# Shaping a minibinder for ribonuclease VapC

Our target is the bacterial ribonuclease VapC: MIIVDTTIWIDYFNGIRTLHTDWLDDQLTRQRLGLTDLILCEVLQGVRDDRQWQQLRRDLLKFEVFETGGINLAIAAAQNYRRLRRQGLTIRATIDGLIATFCLLSGYELLHNDRDYDAFESALGLKVIHP

We start from this minibinder: MTEAELIRIQLSDVDALESIHKKWPQYTGEELGDGELSPGAKWRIRRLRIHRRRLRAMLARAEREEAA

Nothing here is measured in an experiment; every structure and every effect on binding is a computational prediction.

## The first helix and its adjoining loop

We begin with two changes to the binder, Y27L and L48V, which rank about level with the starting design, our first parent. In the loop, Leu27 keeps the tyrosine's contact with target Val47 and trades Ile10 for Gln52 and Leu56. Position 48, on the second helix, only grazes the target either way. Binder His21 also loses its hydrogen bonds to the target backbone, so gains and losses may cancel. We keep the parent, as we do unless a variant outranks it.

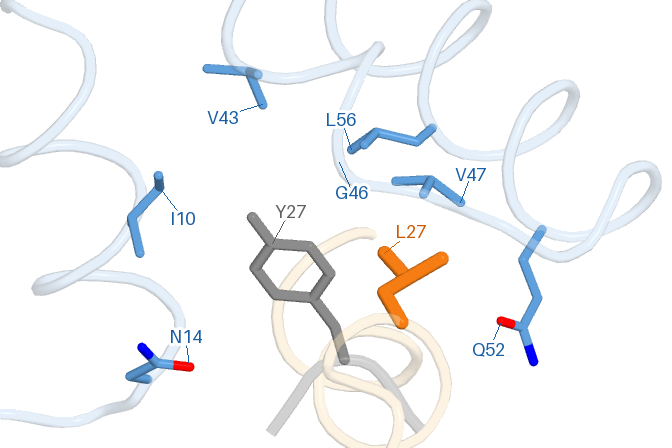
Y27L is shown near target Ile10, Val47, Gln52 and Leu56, with the old side chain gray, the new one orange and target residues blue. The close-ups each come from a single predicted structure, whose polar contacts are dashed; the text goes by what most predictions agree on, which may be fewer bonds.

Round two, K23Q, makes little difference. Glutamine still rests against target Gln55 but gives up the lysine's salt bridge to Asp59, suggesting that this charge pair at the end of the first helix contributes little.

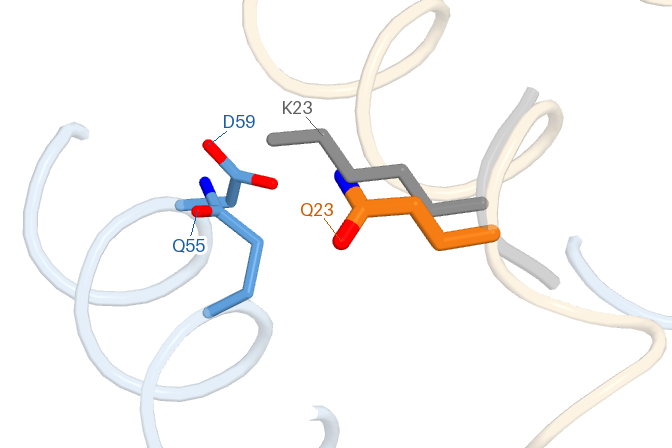
K23Q appears beside target Gln55 and Asp59.

Next come Q26L and Y27N, and the ranking hardly moves. Leu26 stays against target Gln52 without the glutamine's hydrogen bond, while the short Asn27 leaves target Ile10 and merely brushes Val47. The lost contacts seem dispensable here.

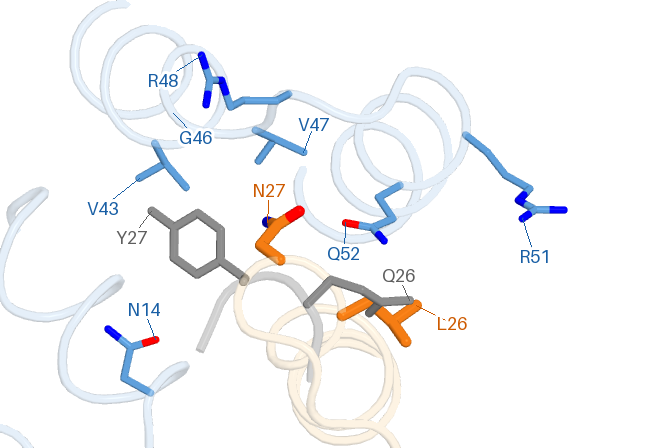
Q26L and Y27N are drawn with target Val47 and Gln52.

In round four, Q10F is expected to help, and it gives us a new parent. On the first helix, Gln10 touches target Thr29 and hydrogen-bonds to the Gln31 backbone. Phenylalanine forfeits that bond but lies along the target loop from Thr29 through Arg32. A broad ring can cover the carbon-rich portions of polar side chains, which plausibly repays the loss.

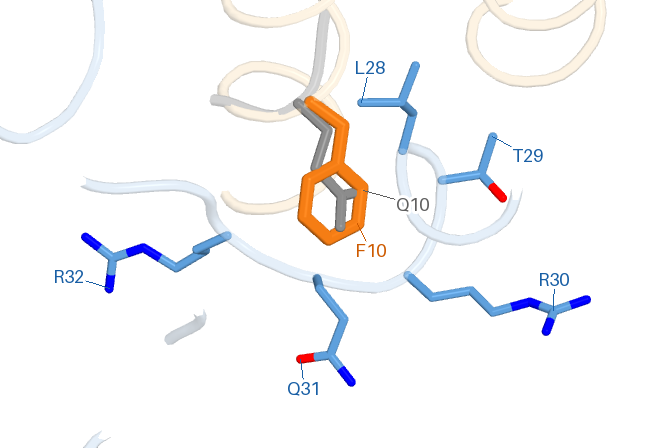
Q10F is shown with target Thr29, Arg30, Gln31 and Arg32.

## The loop and the second helix

Round five pairs Y27W with R44Y and ranks far lower. In the parent, Tyr27 now lies against target Gln52, Gln55 and Leu56 and hydrogen-bonds to Asp59. Binder Arg44, on the second helix, forms a salt bridge with target Asp22 and hydrogen bonds with Thr21 and the Ile16 backbone. Tyrosine cannot replace that charge, but the variant has no reliable placement, and we cannot separate the two changes.

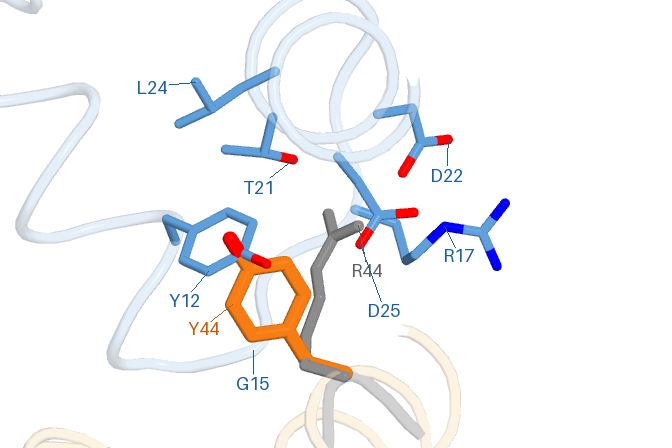
R44Y is overlaid on the parent's pose near target Tyr12, Thr21, Asp22 and Asp25.

What about Y27E alone? It is expected to hurt badly. The modelled complex is too uncertain to read, but glutamate would put a negative charge near the target's acidic Asp59 and nonpolar Leu56. Since leucine and asparagine are tolerated in earlier rounds, charge is a likelier culprit than losing the ring.

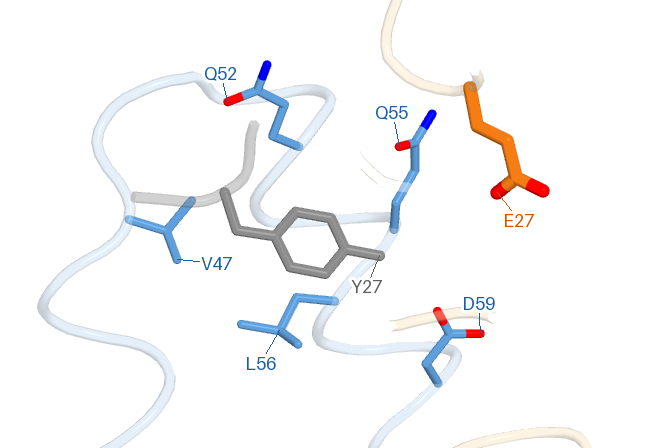
Y27E is overlaid on the parent's pose near target Leu56 and Asp59.

With W24K, the design drops far below the parent. The loop's Trp24 nestles among target Ile10, Phe13 and Leu56 and hydrogen-bonds to Asn14. No dependable pose emerges for lysine; presumably, burying its charge in this greasy patch is costly.

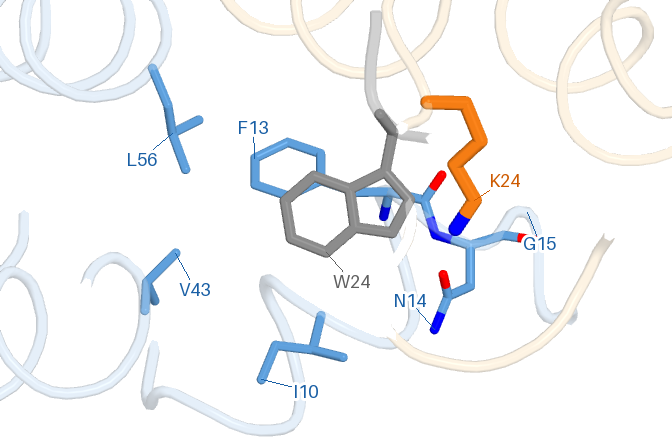
W24K is overlaid on the parent's pose among target Ile10, Phe13, Asn14 and Leu56.

Round eight combines D13N and Y27W, for roughly a tie. Asn13 touches target Phe63 as the aspartate does, while Trp27 moves to target Ile10, Asn14, Gly46 and Val47, and binder Leu17 and Ile20 shed some packing. Tryptophan can evidently fit at 27, which casts suspicion on R44Y in round five without proving the case.

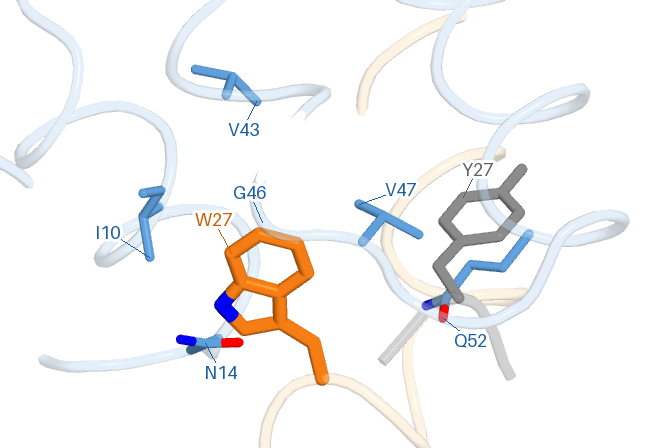
Y27W appears near target Ile10, Asn14, Gly46 and Val47, with the parent laid onto the new pose.

## The faces of the two helices

D13N by itself leaves the ranking essentially unchanged. Both side chains lean on target Phe63, so this first-helix position appears not to need its charge.

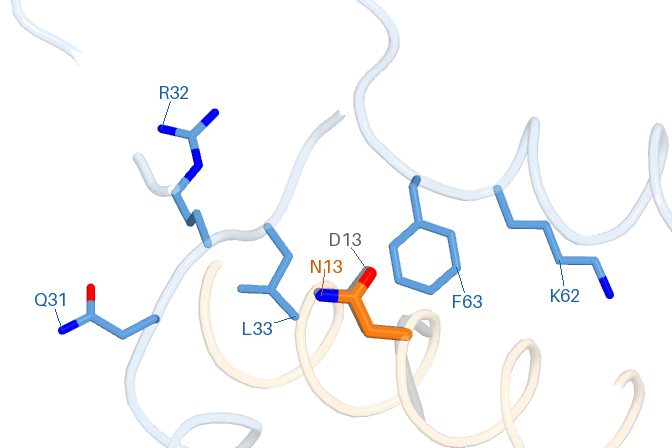
D13N is drawn with target Arg32, Lys62 and Phe63.

Round ten, L17M, is expected neither to help nor to hurt. Leu17 faces a hydrophobic patch formed by target Tyr12, Phe13, Leu28 and Phe63, and the longer, flexible methionine also reaches Trp9. Meanwhile, binder His21 loses its hydrogen bond to the target's Phe13 backbone, perhaps offsetting the gain.

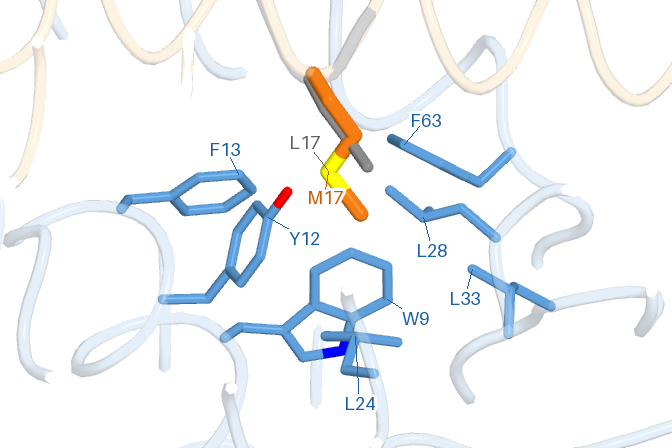
L17M is shown among target Trp9, Tyr12, Phe13, Leu28 and Phe63.

Now take M58R, which ranks higher and joins Q10F in the parent. On the second helix, Met58 scarcely reaches target Thr29, whereas arginine hydrogen-bonds to its backbone. A long hydrogen-bond donor seems well suited to this edge of the interface. Packing shifts too, with binder Leu48 taking over from Leu17 against target Leu28.

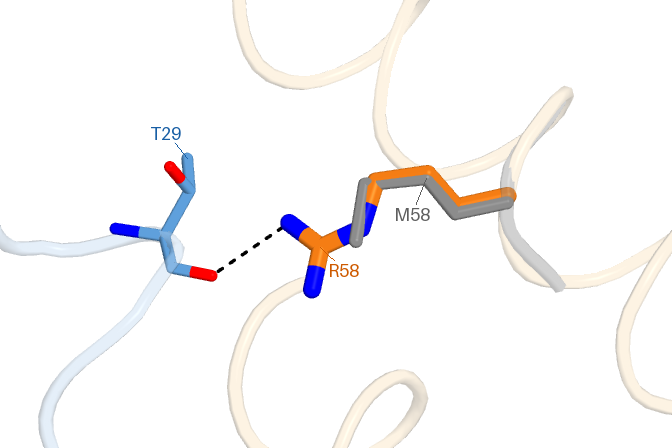
M58R appears beside target Thr29.

Round twelve brings L17W and W24L, together expected to hurt a great deal. Trp17 adds contacts with target Trp9 and Leu24. In the binder's loop, the leucine at 24 meets only target Gln52 and Leu56, giving up Ile10, Phe13, Val43 and the hydrogen bond to Asn14. Crowding at 17, lost coverage at 24, or both could be responsible.

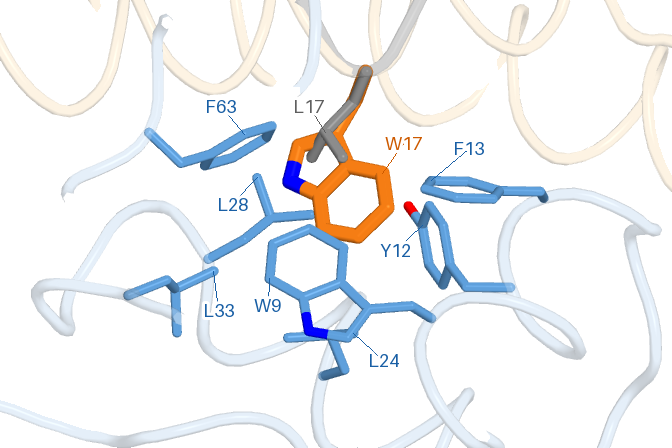
L17W is drawn among target Trp9, Tyr12, Phe13, Leu24 and Phe63.

L6I ranks alongside the parent. Near the start of the first helix, Leu6 rests on target Arg32, while isoleucine makes no lasting contact, so that interaction is probably minor.

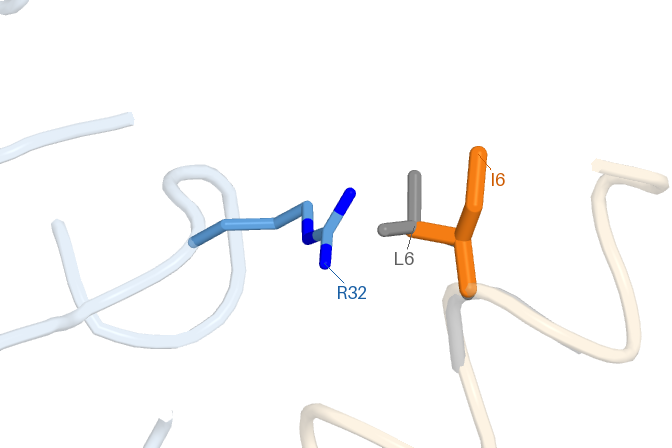
L6I is shown with target Arg32.

## Where the first helix meets the loop

In round fourteen, S19Y ranks lower. The small serine hydrogen-bonds to target Asp59; tyrosine instead lies against Gln55 and Asp59, and binder Ile20 loses touch with target Leu60. The ring's bulk may disturb how the helix sits, as well as costing a hydrogen bond.

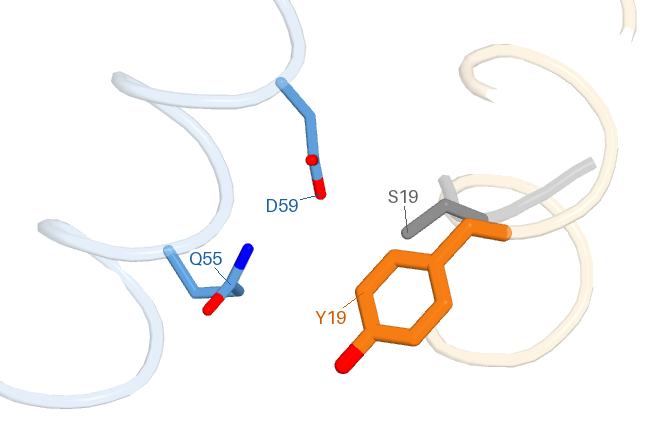
S19Y appears beside target Gln55 and Asp59.

Then we have W24L alone, which comes out about even with the parent. Leucine again reaches only target Gln52 and Leu56, but binder Tyr27 may compensate, gaining hydrogen bonds to target Asn14 and the Val43 backbone. Round twelve shares this parent, so its steep fall points to L17W, at least when combined with W24L. Trp24 stays.

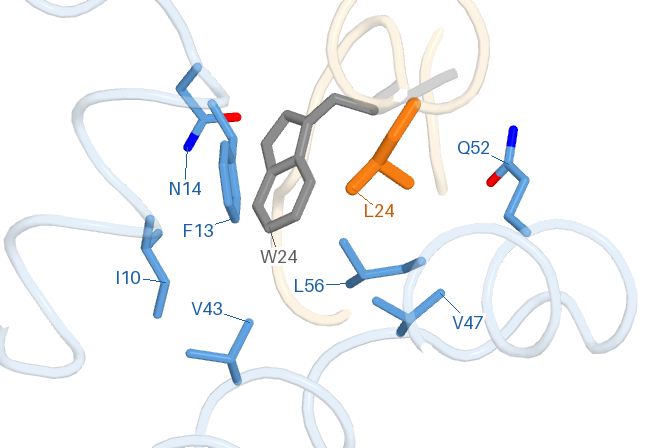
W24L is drawn with target Phe13, Asn14, Gln52 and Leu56.

Round sixteen pairs K23N with Y27N; together they are expected to help, and we keep both. Where Lys23 only skims the target, Asn23 rests on target Gln55 and hydrogen-bonds through its own backbone to Gln52. Asn27 exchanges the tyrosine's contacts around target Leu56 for a hydrogen bond to the Phe13 backbone. Binder Ala16, Ser19 and Pro25 gain contacts too, suggesting that the whole corner resettles. Neither change can claim the credit alone.

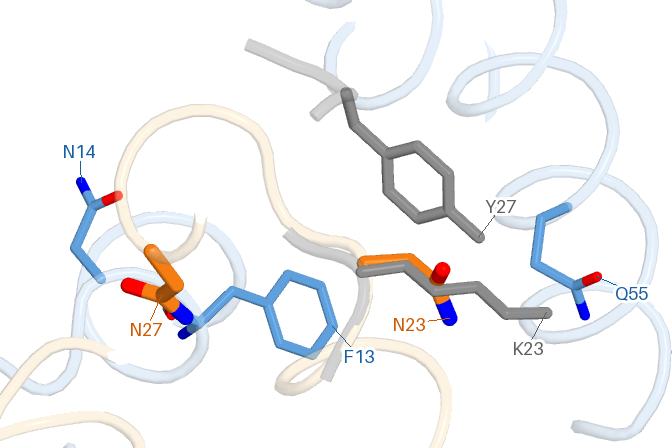
K23N and Y27N appear near target Phe13, Asn14 and Gln55, with the parent laid onto the new pose.

## The interface as a whole

Our best design carries Q10F, K23N, Y27N and M58R, and ranks far higher than the start: MTEAELIRIFLSDVDALESIHKNWPQNTGEELGDGELSPGAKWRIRRLRIHRRRLRARLARAEREEAA

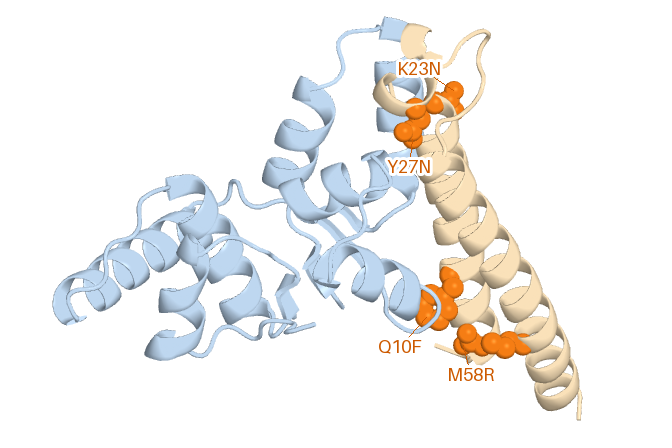
The final complex shows the target in pale blue, the binder in pale orange and the changed side chains as orange spheres.

So what does VapC want from a binder? The predictions favor a hydrophobic center, with binder Leu17, Ile20 and Trp24 gathered around target Phe13. Methionine is tolerated at 17, and so, separately, is leucine at 24. Along the target loop around Thr29, they favor an aromatic ring at binder position 10 and a long hydrogen-bond donor at 58. At the other end, they favor a small hydroxyl side chain at 19 and the asparagine pair at 23 and 27. Binder Arg44 and Arg47 complement the target's acidic Asp22, Asp25 and Asp26, although neither arginine is tested alone.

The predictions argue against lysine at binder position 24, glutamate at 27 and tyrosine at 19. Less directly, they also warn against putting tryptophan at 17 or trading Arg44 for tyrosine.